# Side-chain substitutions in a minibinder against a Stenotrophomonas immunity protein

The target was the Immunity protein 35 domain-containing protein from Stenotrophomonas.

Target sequence: MIQLEEARRRVEAALASDDEPVAITHEHEVVEGWLFGFQSLRYLQSGEISDALAGNGPIFVDRHTGEQHALGTACAPEEALRQHLAQRRPPCDVAAVDC

Starting minibinder sequence: SNYIYEAYIFDLNTKEFSDKIGEAESIEELYEKIKGLMSEEAKEEFEKYLGFLFELLSFINPQIIDDDENKVAFFIFAVRKNQ

All structures and outcomes described here were computed predictions, and none was checked by experiment.

## The contacts around target A52 and T73

The first candidate, P62T, was predicted to be very harmful. In the starting design, binder loop residue P62 lay against target A52 and A54 and shared a backbone hydrogen bond with target G55. With threonine, the binder could not be placed reliably. Proline restricts the backbone, so it may have held the loop in a shape suited to this surface.

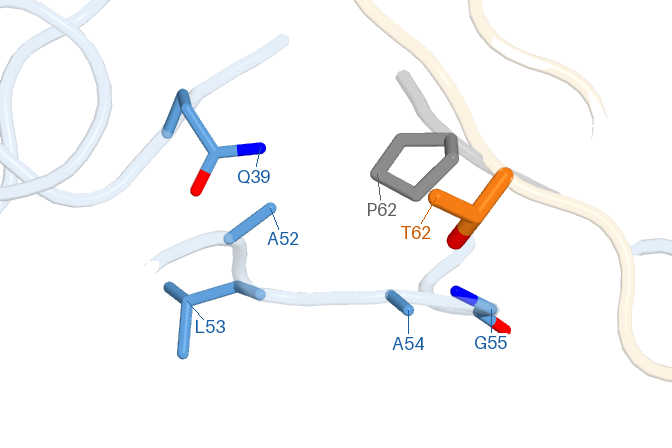
P62T overlaid on the earlier pose near target A52, A54 and G55, with the old side chain gray, the new one orange and target residues blue. Only one of the repeated predictions is pictured each time, with dashes for its possible hydrogen bonds; the description keeps to bonds found in a majority of the models.

F77W came out behind the starting design in the prediction. Binder F77, on the fifth strand, rested on target Y43, I49 and A52, whereas the tryptophan candidate had no dependable placement. The larger indole was perhaps too bulky for that patch.

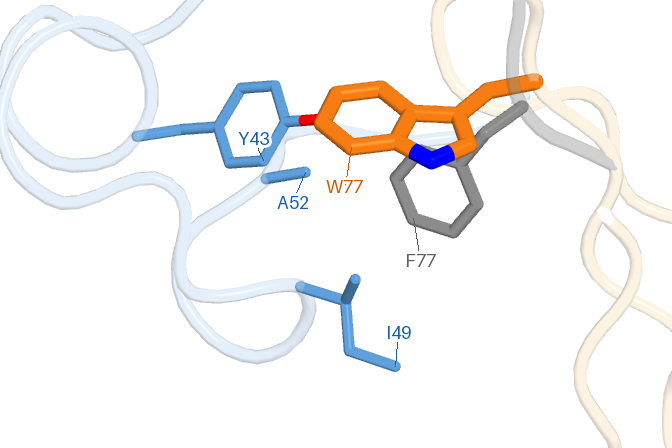
F77W overlaid on the earlier pose, with target Y43, I49 and A52.

Y49K gave a much better predicted binder and became the working design. Tyrosine at this position on the binder's second helix had only grazed target T73, while lysine hydrogen-bonded to its backbone. A flexible chain ending in an amine could plausibly reach a carbonyl that the rigid ring could not.

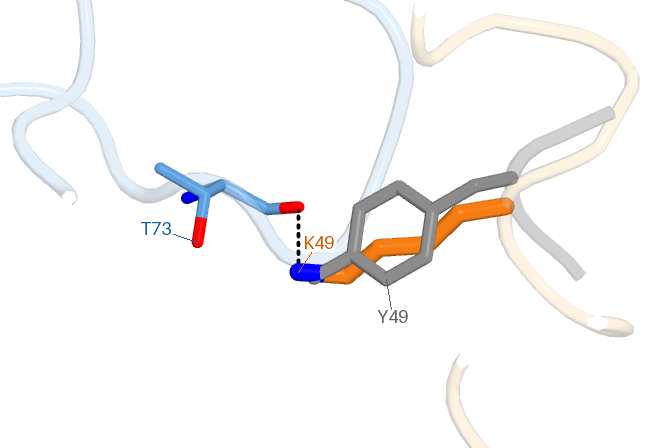
Y49K beside target T73.

## The fourth strand against target A54 and G55

With K49 carried forward, I64N made predicted binding much weaker. Binder I64 had covered target A54 and G55, and the asparagine candidate yielded no trustworthy complex. A methyl group and a flat stretch of backbone probably favored a nonpolar partner over an amide.

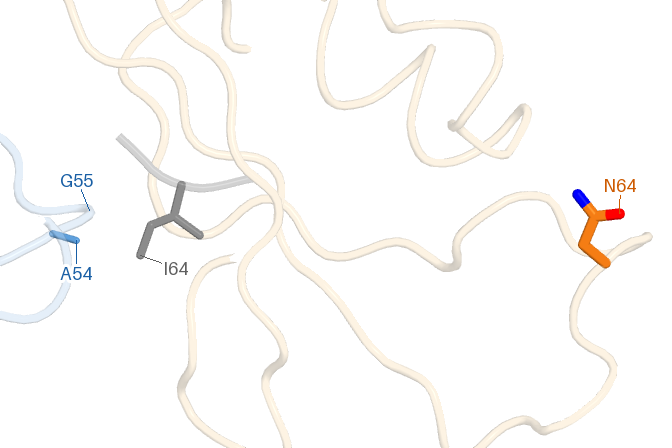
I64N overlaid on the earlier pose, with target A54 and G55.

I64A also fell far behind the working design in the prediction. Alanine scarcely reached target A54, and binder P62 lost its backbone hydrogen bond to target G55. Together with the asparagine result, this suggested that the position needed bulk as well as nonpolar character.

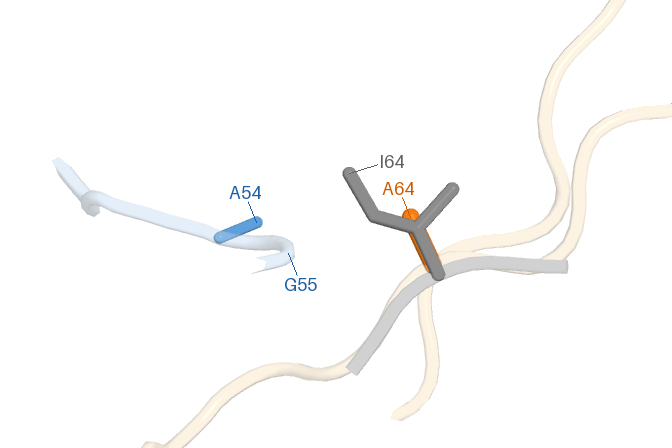
I64A facing target A54 and G55.

## The target surface from T73 to E78

F52L was expected to be a much weaker binder. The ring of binder F52, in a loop, had spread across target A74, C75 and A76, but leucine left the binding arrangement uncertain. Hydrophobicity alone apparently could not replace a broad, flat face.

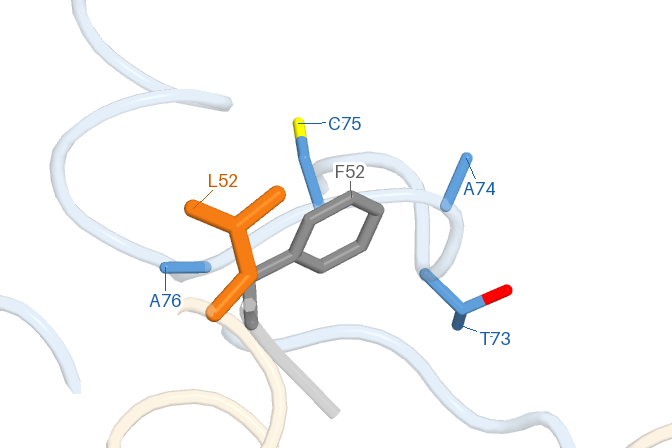
F52L with target A74, C75 and A76.

L56N was predicted to do considerable harm. On the binder's third helix, L56 had touched target T73 and P77, and asparagine kept only P77. The binder shifted, bringing its S58 onto target H26 and its I60 off target G37 and onto P58 and T73. Binder K49 lost its hydrogen bond, and binder E55 left target P77. Leucine seemed to help keep the helix seated.

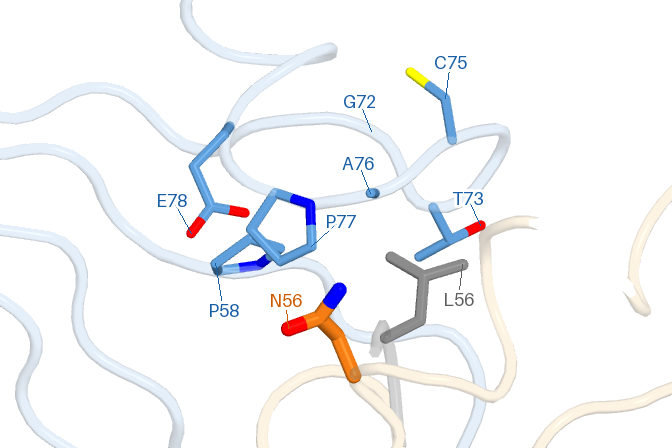
L56N among target P58, T73 and P77.

F52Y made a poorer predicted binder. Tyrosine preserved the packing against target A74, C75 and A76 and added a hydrogen bond to the backbone of A74, so the contacts did not explain the decline. One possibility was that stripping water from the hydroxyl cost more than the bond returned.

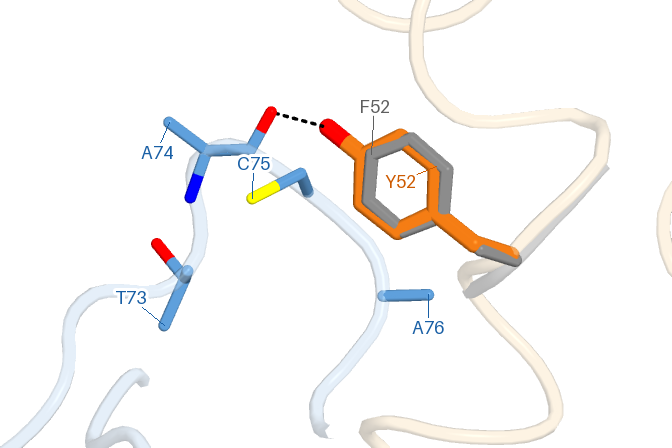
F52Y alongside target A74, C75 and A76.

Predicted binding was far weaker with K49Q. Glutamine lost the hydrogen bond to the target T73 backbone and, like the original tyrosine, merely brushed that residue. Both can donate hydrogen bonds, so lysine's advantage probably lay in its flexible reach or its charge.

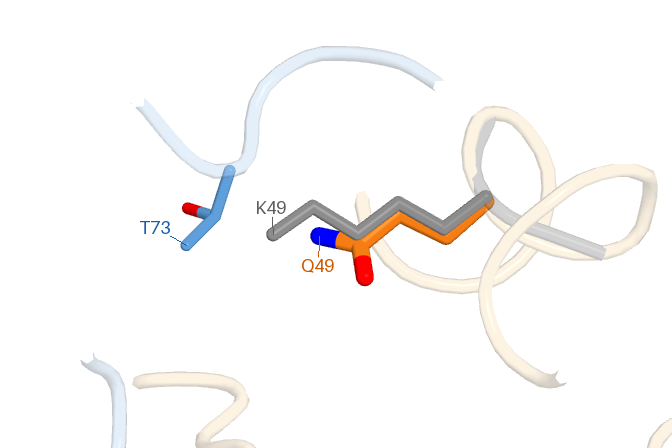
K49Q next to target T73.

E55W came out far behind in the prediction. Binder E55, on the third helix, had leaned on target P77. Tryptophan kept that contact, extended to target H28 and E78, and hydrogen-bonded to E78. The wider footprint offered no clear reason for the loss.

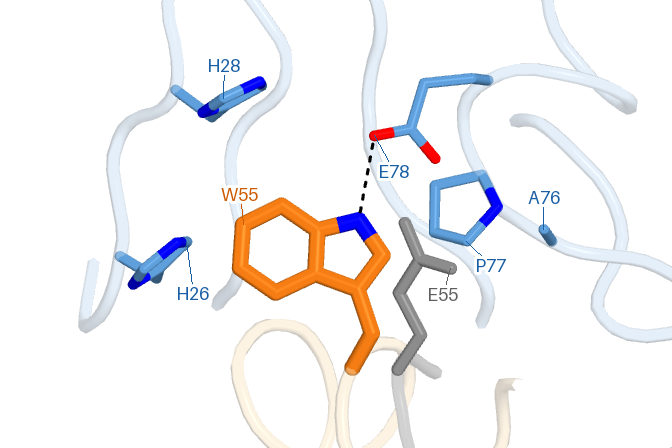
E55W with target H28, P77 and E78.

E55T was also predicted to be harmful, though less so. Threonine met target P77 as glutamate had, so the contacts again gave little guidance. Its low helix propensity may have contributed, but that would not account for the tryptophan result.

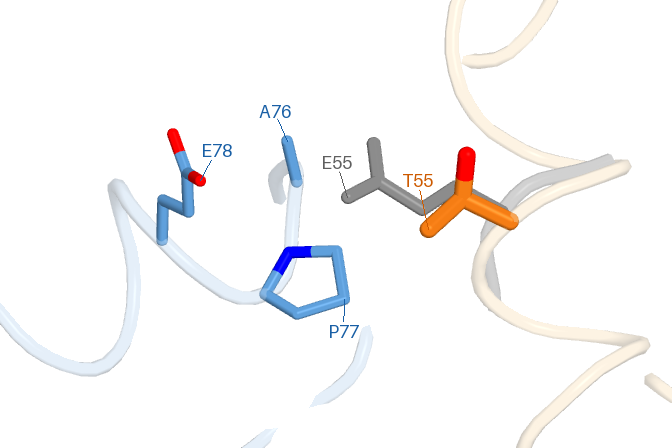
E55T near target A76, P77 and E78.

## The target's strands and the neighboring loops and helices

F59H was predicted to be harmless, about level with the working design, which kept F59. That binder phenylalanine, at the end of the third helix, had contacted target H26, H28, L35, F36, G37, P58 and P77, while histidine retained only H26. Binder I60 traded target F38 and N56 for P58, and binder N61 lost its backbone hydrogen bond to target Q39. Why so much could be lost at no evident cost was unclear.

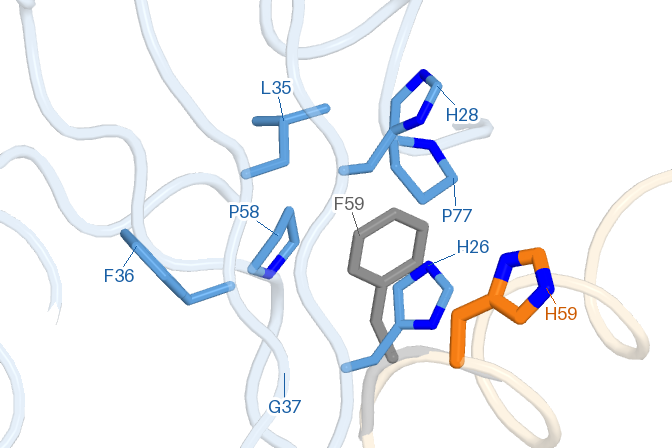
F59H with target H26, H28, L35, F36, G37, P58 and P77.

Q63I produced a much poorer predicted binder. Binder Q63, on the fourth strand, had hydrogen-bonded to the backbone of target N56, whereas isoleucine found no consistent partner. The bond from binder K49 to target T73 also disappeared, and binder I60 moved from target G37 and F38 to P58 and T73. The glutamine amide may therefore have helped align the wider interface.

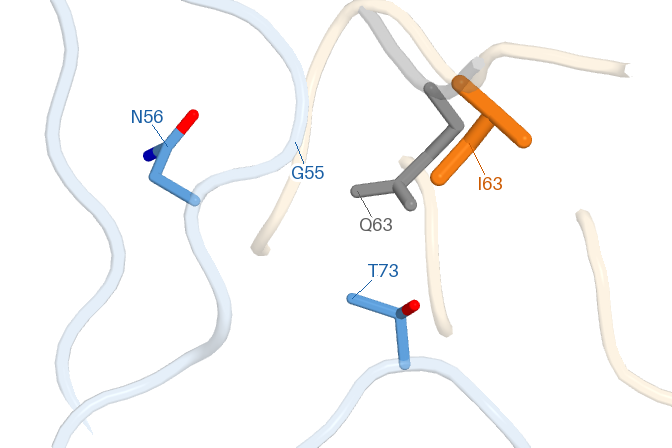
Q63I with target G55, N56 and T73.

F17L was expected to be a weaker binder. From the binder's second strand, F17 had spanned target I49 and S50, and leucine reached only I49. The smaller side chain presumably covered this helical patch less well.

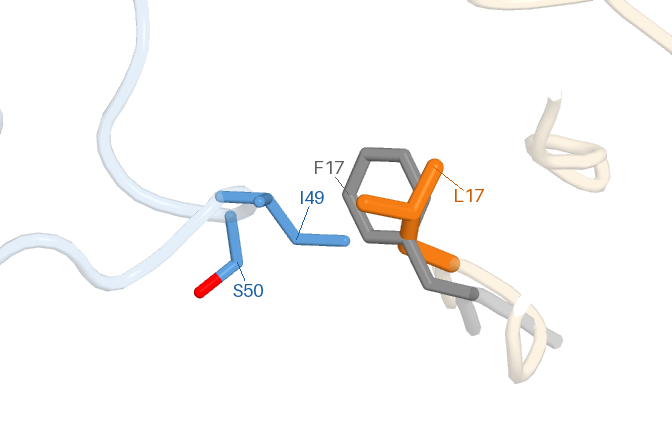
F17L beside target I49 and S50.

P62T, this time in the design carrying K49, was again predicted to be very harmful. Threonine stayed on target A54 and hydrogen-bonded to the backbone of target L53, but gave up the A52 contact and the G55 backbone bond. Binder F59 gained a backbone bond to target T25, and binder N61 engaged target Q39 through its side chain instead of its backbone. Meanwhile, binder Q63 lost its bond to target N56 and binder I64 slipped off G55, consistent with proline organizing this whole segment.

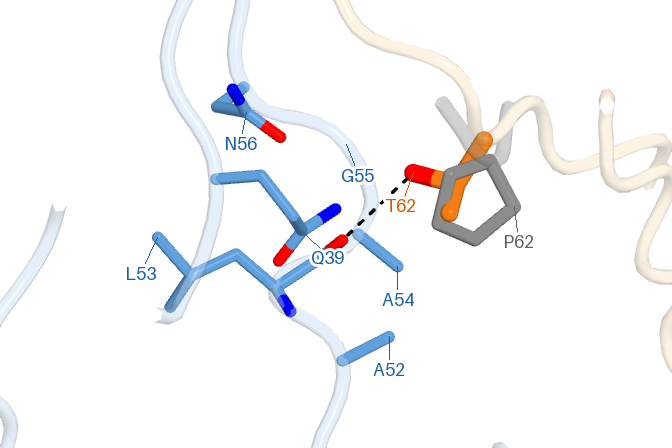
P62T among target Q39, A52, L53, A54, G55 and N56.

With F52H, predicted binding was much weaker. Phenylalanine's packing across target A74, C75 and A76 gave way to a complex too uncertain to interpret. Taken with leucine and tyrosine, histidine suggested that this site preferred a ring without polar groups.

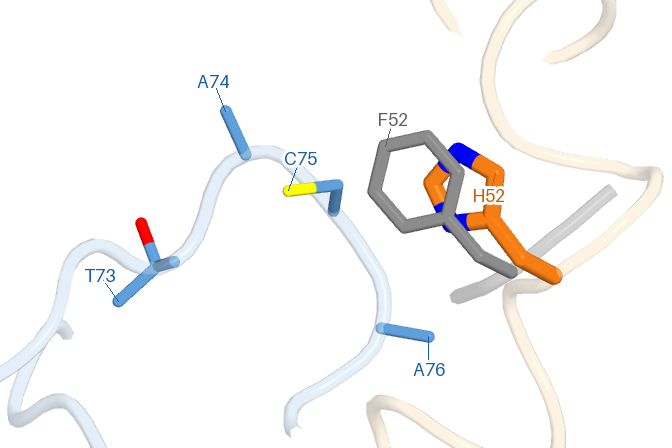
F52H with target A74, C75 and A76.

F59Y came out ahead in the prediction and joined K49 in the working design. Tyrosine lay against the same target residues as phenylalanine, and its backbone hydrogen-bonded to that of target F38. This bond had also been present in the starting design and did not involve the hydroxyl, so the contacts explained the gain only in part. A subtly better seating on the target's strands was one possibility.

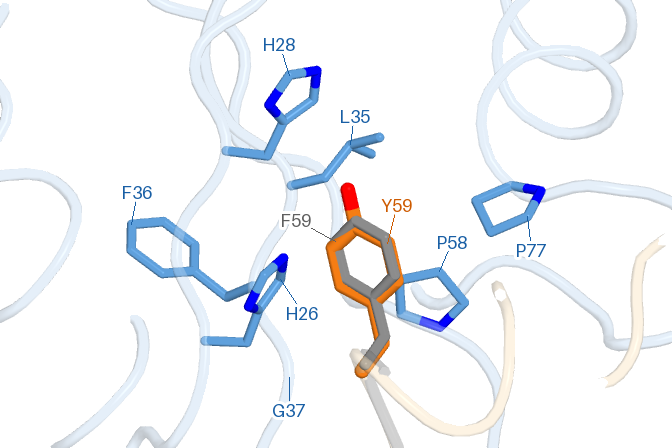
F59Y among target H26, H28, L35, F36, G37, P58 and P77.

I60G was predicted to be helpful and was carried forward. Binder loop residue I60 had rested against target G37, F38, N56 and G57, whereas glycine made a backbone hydrogen bond to target Q39. Binder N61 gave up its own bond to Q39, but gained one to the target F38 backbone and settled against A54. Binder Y59 left target H28 and switched its backbone bond from F38 to T25. Glycine's small size and conformational freedom probably let the loop refit itself to the target.

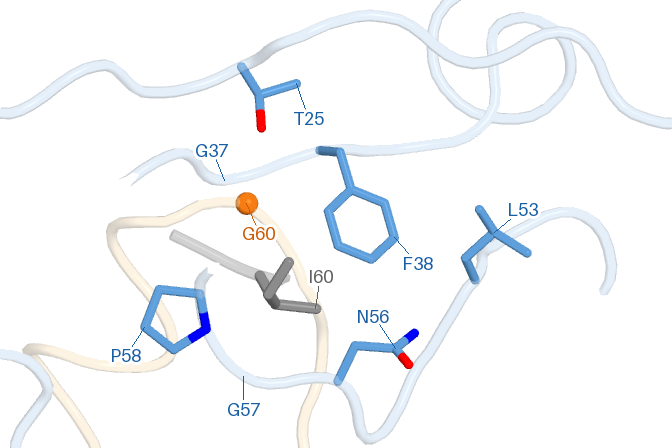
I60G with target T25, G37, F38, N56 and G57.

## The interface as a whole

The best design overall carried Y49K+F59Y+I60G and was a far better predicted binder than the starting design, with a confidently modelled interface.

Final sequence: SNYIYEAYIFDLNTKEFSDKIGEAESIEELYEKIKGLMSEEAKEEFEKKLGFLFELLSYGNPQIIDDDENKVAFFIFAVRKNQ

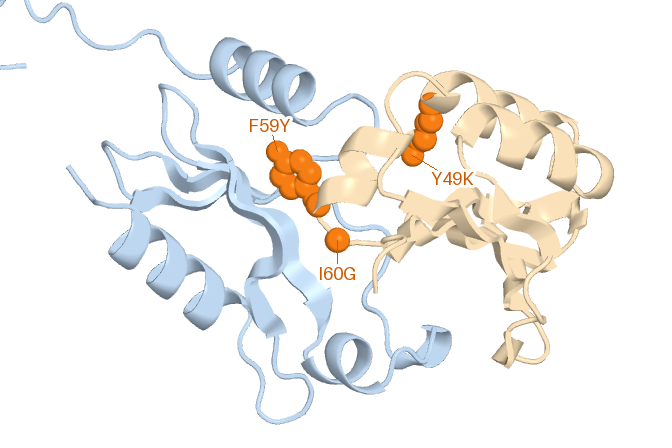
The whole final complex, with the target pale blue, the binder pale orange and side chains that differ from the start as orange spheres.

The predictions favored a binder that hydrogen-bonded to the target's exposed backbone. Binder K49 reached target T73, binder N61 reached F38, G55 and N56, and binder Q63 also reached N56. The segment presenting N61 did best with tyrosine at binder position 59, glycine at 60 and proline at 62, although histidine at 59 had matched phenylalanine.

Around these bonds, the predictions favored nonpolar side chains of particular shapes. Phenylalanine was preferred at binder position 52 against target A74 to A76, at 17 against I49 and S50, and at 77 against Y43, I49 and A52. Leucine suited binder position 56 against target T73 and P77, and isoleucine suited 64 against A54 and G55. Glutamate remained the best residue tried at binder position 55, despite the like charge of nearby target E78.

The changes to avoid, according to these predictions, were shrinking those nonpolar side chains or making them polar, replacing binder K49, P62 or Q63, and putting tryptophan at binder position 55 or 77. Extra contact alone was a poor guide, since predicted binding weakened when E55W widened its footprint and strengthened when I60G removed a side chain.